# Design review: a minibinder against nucleoside-diphosphate kinase

The surface covered by this binder, on nucleoside-diphosphate kinase from Nitrobacteraceae, was formed by two helical segments and an adjoining strand. It offered a hydrophobic patch of tryptophan, isoleucine and leucine side chains, together with acidic residues and a stretch of accessible backbone. The binder was a helical miniprotein of 75 residues. All structures and binding outcomes described here were predictions, with no experimental measurement behind them.

Target sequence: MISHLDPRLPPIAVKASEIDLLWNVAEHGSCVEPRASAFLKNEIGRAEILLEPRVLRGLVMMNCRVSFRDVGSSEEMTVELVFPEAANEAAGRISVLSPLGASLLGMSVGQAIQFADERGVRRTIVVTAAIPLSRS

Starting binder sequence: SNFFTDEQYEEYKRFARENGLEEVLELIEEAERADEEAAAAAGEPGGEAEERRARRLYYVVKSALRKAGIRLENQ

Predicted complex (target, then binder):
Amino acid sequence: MISHLDPRLPPIAVKASEIDLLWNVAEHGSCVEPRASAFLKNEIGRAEILLEPRVLRGLVMMNCRVSFRDVGSSEEMTVELVFPEAANEAAGRISVLSPLGASLLGMSVGQAIQFADERGVRRTIVVTAAIPLSRS
Amino acid sequence: SNFFTDEQYEEYKRFARENGLEEVLELIEEAERADEEAAAAAGEPGGEAEERRARRLYYVVKSALRKAGIRLENQ
């Protein structure tokens, strides 16, 4: 998990309409996932806040299919970013309240982030696609 | 609870006025009112909604000020 106030984090954007839900997730997860909770609050606090309620392709939002490449291994993976109650590793749905999920939130295609995974191993990933799952 | 201090609200409003940032000034003023309303509603029915609105506006204002070139502290 990247430590609090790391100035090397990429600029990110978060929809204003998602702030309340994301904050609630971090609050309710603070006992079980204290590091991910703190990191998520930090990401909300530093994000560019997008006021218009529009779907943005290339921006990682909640309920978005995200493709990314691990820089070290060159391996590409695709996941769906979801709220914790919808998480299902076998189905490729990862919680925003996880090291990877919190790191992906708000990134745009082409951006890179370095983070520490659940095992403490530092990884660098680059977002290669972000597609909203239209369910309206 | 106050998200920005009173000094910060006055500083940011002054900055926005001096730089002709009318939309930013309106956001700061709205955030200040929401912060005051949340403090007044603490412990009452609907107080959680006021707190959520104040928090949302706080992050919106932080974002707008950062885009305008102000360096911000604390979350």
């Amino acid at each position: 998990m990247i430590s609090h106030l790391d100035p090397r984090l990429p600029p990110i954007a978060v929809k204003a309409s998602e702030i309340d839900l994301l904050w609630n997730v971090a609050e309710h997860g603070s006992c079980v996932e204290p590091r991910a909770s703190a990191f998520l609050k930090n990401e909300i606090g530093r994000a560019e806040i997008l006021l218009e309620p529009r779907v943005l392709r290339g921006l990682v939002m909640m309920n978005c299919r995200v493709s990314f490449r691990d820089v070290g291994s060159s391996e590409e993976m695709t996941v769906e970013l979801v709220f914790p109650e919808a998480a299902n590793e076998a189905a490729g749905r990862i919680s925003v309240l996880s090291p990877l999920g919190a790191s992906l939130l708000g990134m745009s295609v082409g951006q890179a982030i370095q983070f520490a995974d659940e095992r403490g191993v530092r990884r660098t990933i680059v977002v290669t696609a972000a597609i909203p799952l239209s369910r309206s | 609870s106050n998200f920005f201090t009173d000094e910060q609200y006055e500083e940011y409003k002054r900055f926005a006025r001096e730089n002709g940032l009318e939309e930013v000034l309106e956001l700061i003023e709205e955030a200040e009112r929401a912060d005051e309303e949340a403090a007044a509603a603490a412990g009452e029915p609907g107080g959680e909604a006021e707190e959520r609105r104040a928090r949302r506006l706080y992050y919106v204002v932080k974002s707008a000020l950062r885009k305008a070139g102000i360096r911000l502290e604390n979350q």

The starting design met the target through its third helix. Binder R52 rested against target D20, binder R56 formed a salt bridge with the same aspartate, and binder R55 lay against target W23. In the middle of the interface, binder Y59 covered target I19, W23, I44 and G45, while binder V60 touched target L51.

Farther along the helix, binder K62 hydrogen-bonded to the backbone of target G45, and binder R66 to the backbones of target G45 and R46. Binder S63 sat against target E48 and I49 and bonded to the backbone of the latter, and binder K67 formed a salt bridge with target E48.

Each trial made one or more substitutions in the incumbent, the best design up to that point, and was judged against it. All substitutions were in the binder.

## The tryptophan and the backbone edge

In trial 1, the R55E+R66K variant was predicted to be a far worse binder than the incumbent. Binder R55 had lain against target W23, and binder R66 had bonded to the backbone of target G45 and R46. The variant could not be placed reliably on the target, so its new contacts were unknown. One substitution reversed a charge and the other replaced a guanidinium group with an amine, and their effects could not be separated.

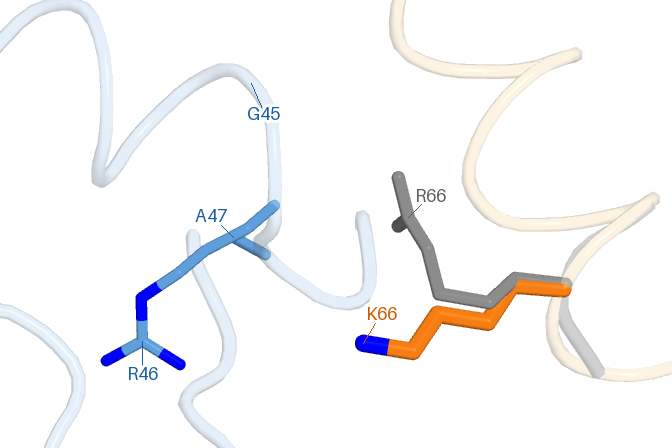
R66K beside target G45, R46 and A47, with the variant laid onto the earlier design's pose, the old side chain in gray, the new one in orange and target residues in blue. Throughout, dashed lines are the polar contacts of just the one model drawn; the discussion ignores those that don't recur across predictions.

My read on trial 2, R55N alone, was a probable large loss in predicted affinity. With the arginine gone from target W23, no dependable binding mode remained. Arginine can lay its long chain and flat, charged tip against an indole ring, and the short, neutral asparagine plausibly could not reproduce that interaction.

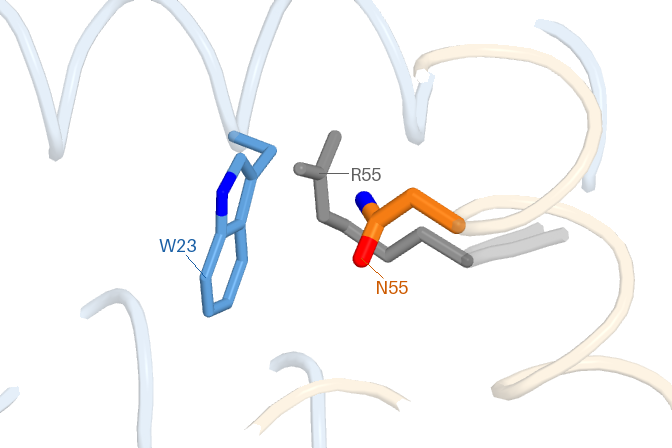
R55N beside target W23.

Trial 3 introduced R66Y, which badly hurt modelled binding. The arginine had hydrogen-bonded to the backbone of target G45 and R46, whereas the tyrosine variant had no well-defined position on the target. Backbone carbonyls accept hydrogen bonds, and a rigid phenol was probably a poor replacement for a flexible side chain rich in donors.

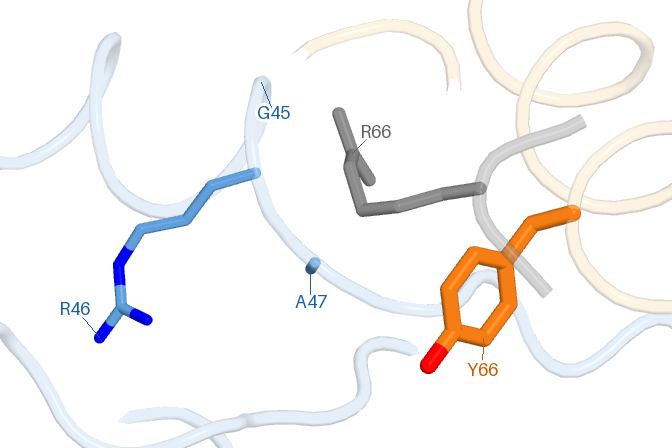
R66Y beside target G45, R46 and A47.

## The aspartate and the hydrophobic patch

The R52K variant of trial 4 was a worse predicted binder than the incumbent. Lysine rested against target D20 as arginine had, and it kept the positive charge. The contacts did not explain the loss.

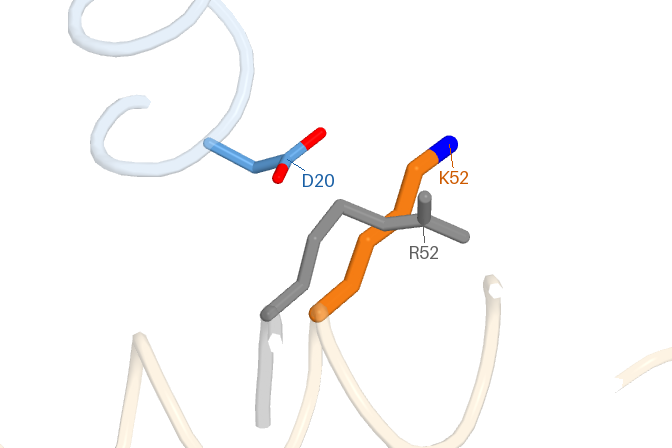
R52K beside target D20.

For trial 5, R55H+V60L, the prediction pointed to a large loss in affinity. The original residues had touched target W23 and L51, respectively, and the variant gave no trustworthy complex to compare. Histidine is shorter than arginine and mostly uncharged, so the experience with R55N made binder position 55 a suspect. The leucine was never tested alone.

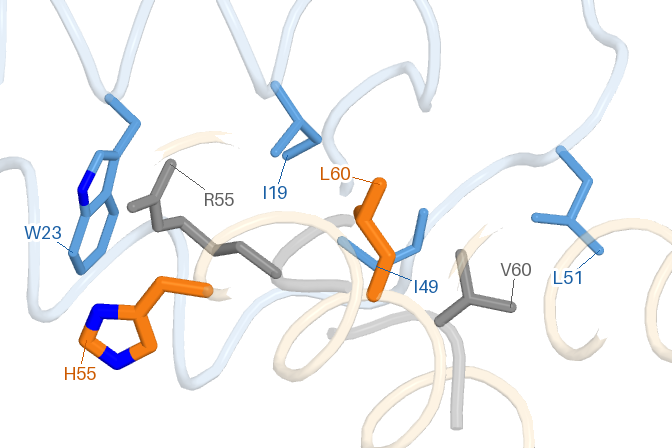
V60L and R55H with target I19, W23, I49 and L51.

Trial 6 combined R52K+R55F+K62Y and severely weakened predicted binding. The replaced residues had met target D20, W23 and the G45 backbone, respectively, and the variant's placement was uncertain. R52K had already been unfavorable alone, and the other substitutions exchanged flexible cations for aromatic rings. How much each contributed was unresolved.

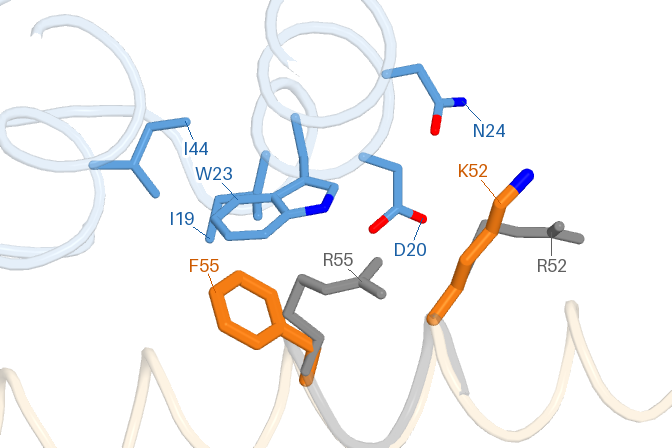
R55F and R52K, laid onto the earlier design's pose, with target I19, D20, W23, N24 and I44.

In trial 7, the R52A variant was computed to bind better than the incumbent, and it took that design's place. Where the arginine had leaned on target D20, alanine only grazed it. The old contact therefore appeared dispensable, perhaps because binder R56 already supplied the aspartate with a salt bridge. Alanine also favors helices and would ease the crowding of positive charge near binder R55 and R56, which lysine would not, although this left open why lysine fared worse than arginine.

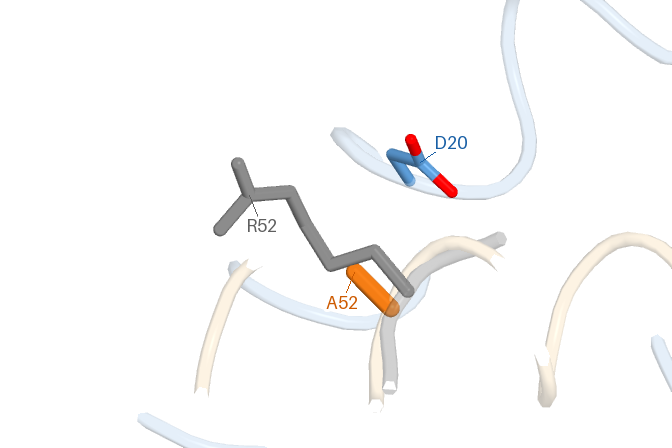
R52A beside target D20.

I read trial 8, V60I, as a probable gain in modelled affinity, and it was carried forward with R52A. Valine had contacted target L51, and isoleucine kept that contact while also reaching target I49. The extra carbon seemed to fill out the hydrophobic interface while preserving the branching of valine.

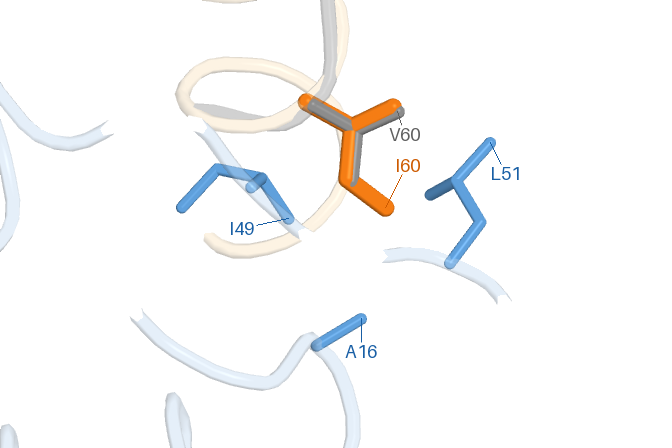
V60I with target A16, I49 and L51.

## The binding helix and its scaffold

Trial 9 brought in R55I+R66D+K67R, which greatly harmed predicted binding. In the incumbent, binder R55 lay on target W23, binder R66 bonded to the target G45 backbone and leaned on target R46, and binder K67 only brushed target E48. The variant had no reliable docking arrangement. An aspartate side chain cannot ordinarily donate a hydrogen bond to a carbonyl, but the simultaneous loss of R55 prevented assigning the result to it.

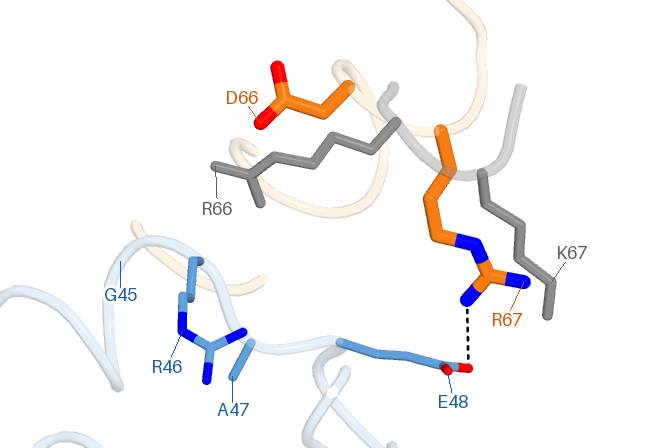
R66D and K67R with target G45, R46, A47 and E48.

The A52L+Y59E+K62R variant of trial 10 was expected to bind far worse than the incumbent. Binder A52 and K62 had been only marginally in touch with target D20 and G45, whereas binder Y59 had covered target I19, W23, I44 and G45. No convincing complex emerged afterward. Placing a carboxylate on that hydrophobic patch was the likeliest cause, though no variant isolated it.

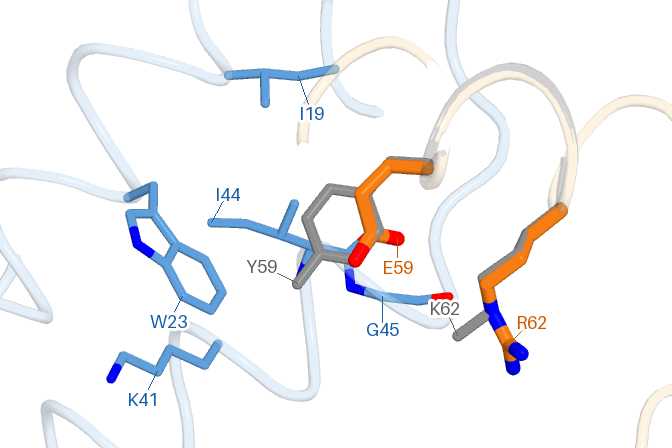
Y59E and K62R, laid onto the earlier design's pose, with target I19, W23, K41, I44 and G45.

My reading of trial 11, L27Y, was a probable steep fall in computed affinity. Binder L27 sat in the second helix and had no persistent contact with the target, yet the variant could not be positioned with confidence. Direct contacts offered no explanation. The larger ring may have disturbed the binder's own packing, and with it the presentation of the third helix.

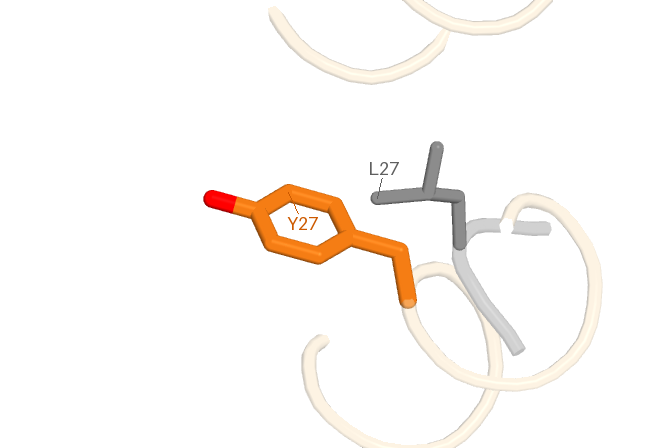
L27Y, laid onto the earlier design's pose, with no target residue close enough to be drawn.

Trial 12 made the single substitution R66L, and predicted binding suffered heavily. Arginine had bonded to the target G45 backbone and lain along target R46, while leucine made no lasting contact with the target. Together with R66Y, this suggested that the position needed reach and hydrogen-bond donors, which hydrophobic bulk could not replace.

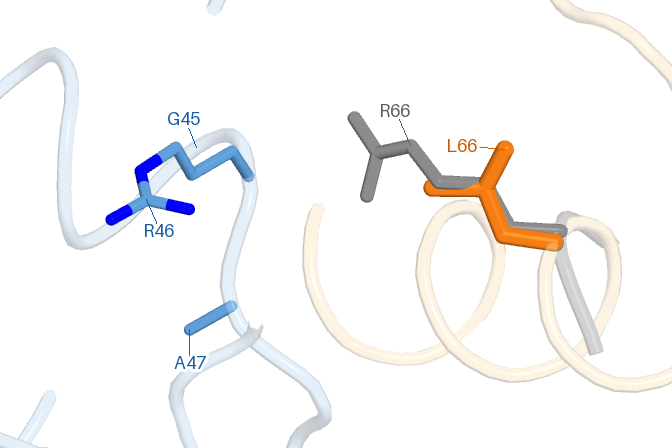
R66L beside target G45, R46 and A47.

## The central aromatic and its neighbors

In trial 13, the N2M+A49E+Y59F variant was a better predicted binder than the incumbent, and all three substitutions were kept. Binder F59 covered target I19, W23, I44 and G45 just as tyrosine had, so the hydroxyl was unnecessary for those contacts. Binder position 2, in a loop, and position 49, in the third helix, had no regular contact with the target before or after. A less polar ring may have suited the patch, but the gain belonged to the set.

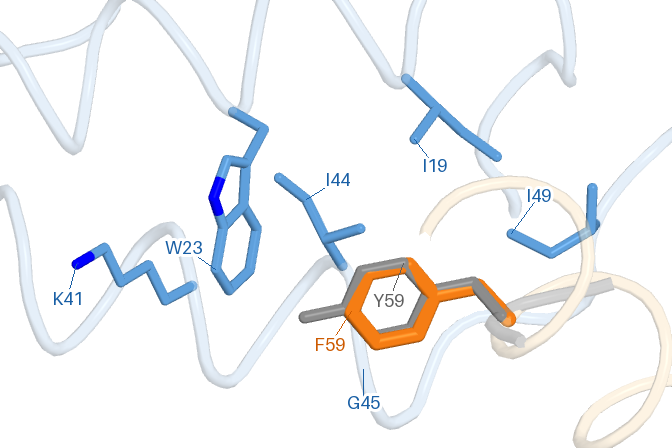
Y59F with target I19, W23, K41, I44, G45 and I49.

For trial 14, K62H, the likely result was a loss in predicted affinity. Lysine had hydrogen-bonded to the backbone of target G45, which histidine scarcely reached. Binder R66 gained bonds to the backbones of target R46 and A47, but these evidently did not compensate. The length or charge of lysine may have mattered here.

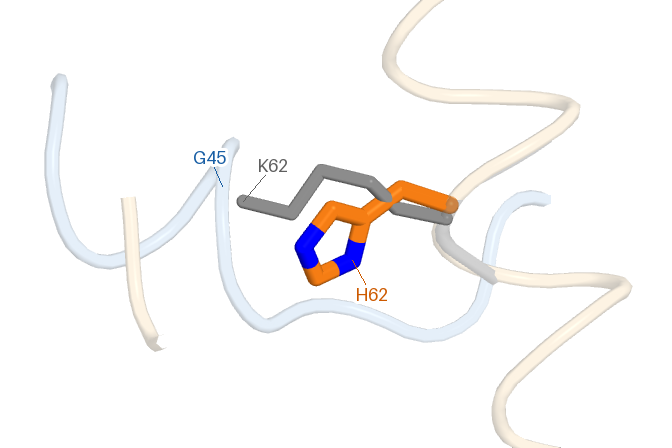
K62H beside target G45.

Trial 15 tested R55M, which sharply reduced modelled binding. Methionine still lay against target W23. Elsewhere, binder A52 gained contact with target D20 and binder F59 with target I49, while binder K62 lost its bond to target G45 and binder S63 its contact with target E48. This pattern suggested a shift in how the helix sat, and implied that a long, neutral chain on the tryptophan was not enough.

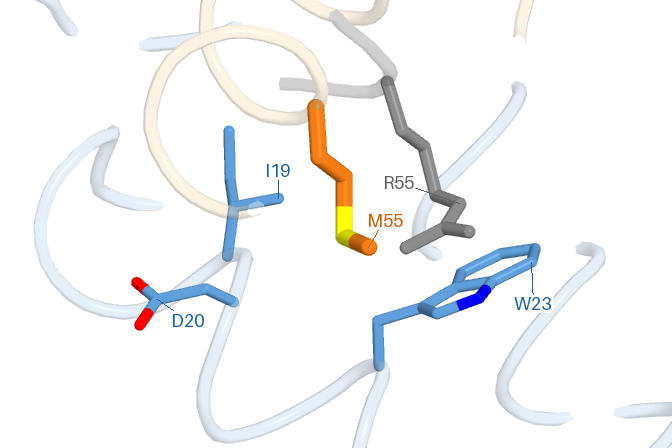
R55M with target I19, D20 and W23.

## The C-terminal tail and the target's helical face

The R71E+Q75V variant of trial 16 was predicted to bind better and became the incumbent. Binder Q75 had made no consistent contact, whereas valine settled against target N42. Its neighbor, binder N74, gained a hydrogen bond to target N42 and packing against target N42 and R46, while binder K62 lost its bond to target G45. Binder position 71 had no stable target contact in either form. Recruitment of the tail was a plausible source of the gain, but neither substitution was tested alone.

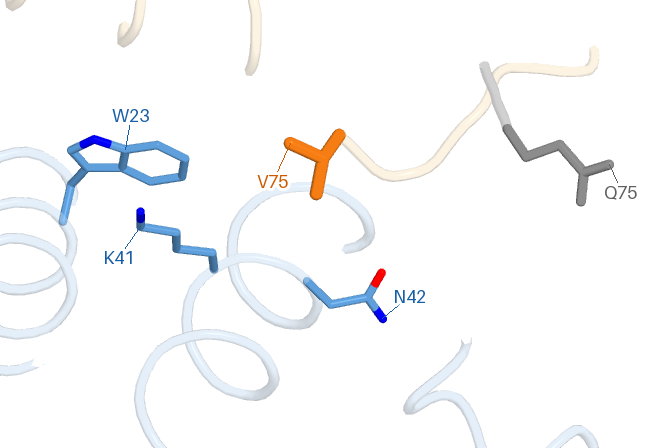
Q75V with target W23, K41 and N42, with the old binder laid onto the new pose.

I read trial 17, R55F alone, as a probable large loss in predicted affinity. Phenylalanine contacted target W23 as arginine had, so the presence of a contact did not account for the difference. As with asparagine and methionine, the positive charge was gone. That fitted a cation–π interaction with the indole ring, without proving one.

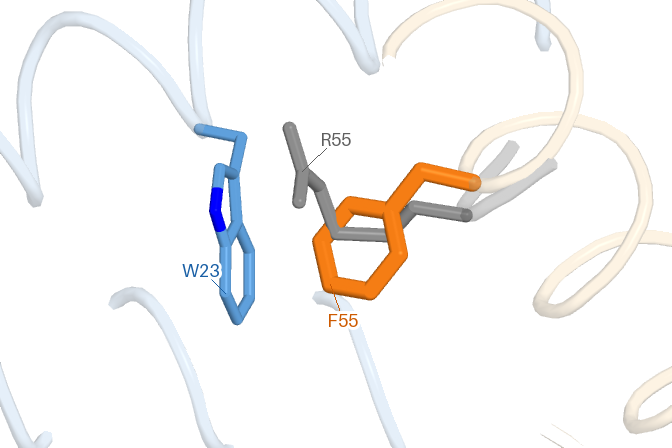
R55F beside target W23.

## The interface as a whole

The best design overall came from trial 16 and carried N2M+A49E+R52A+Y59F+V60I+R71E+Q75V. It was predicted to bind far better than the starting design, and its modelled interface was well defined.

Final binder sequence: SMFFTDEQYEEYKRFARENGLEEVLELIEEAERADEEAAAAAGEPGGEEEEARARRLYFIVKSALRKAGIELENV

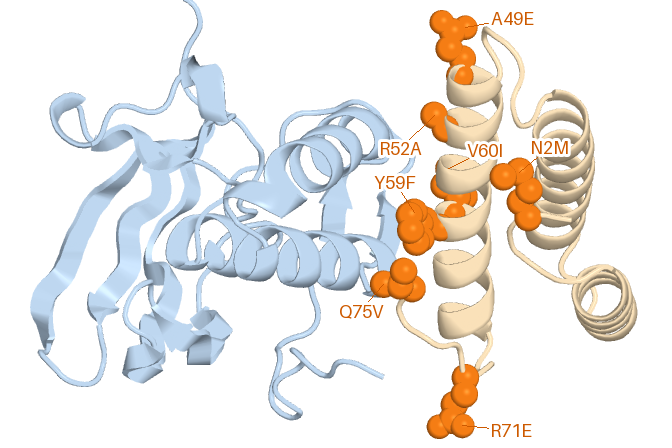
The whole final complex, with the target in pale blue, the binder in pale orange and the side chains that differ from the start as orange spheres.

The predictions favored a hydrophobic center, with an aromatic ring at binder position 59 over target I19, W23, I44 and G45, and isoleucine at position 60 against target I49 and L51. They also favored arginine at binder position 55, on target W23, and at position 66, on the target G45 backbone. Every variant that replaced either arginine fared far worse, including the single substitutions R55N, R55M, R55F, R66Y and R66L.

Around that center, the final model retained salt bridges from binder R56 to target D20 and from binder K67 to target E48, along with the bond from binder S63 to the target I49 backbone. None of these positions was varied alone, so their value was inferred from the structure. Alanine was preferred to arginine or lysine at binder position 52, and lysine to histidine at position 62, even though its backbone bond came and went. Binder N74 and V75 extended the interface to target N42.

The predictions argued against trading either key arginine for a hydrophobic residue, against tyrosine at binder position 27 and, less directly, against an acid at position 59. They favored nonpolar side chains on the target's hydrophobic patch, with long, positively charged ones at its tryptophan and exposed backbone.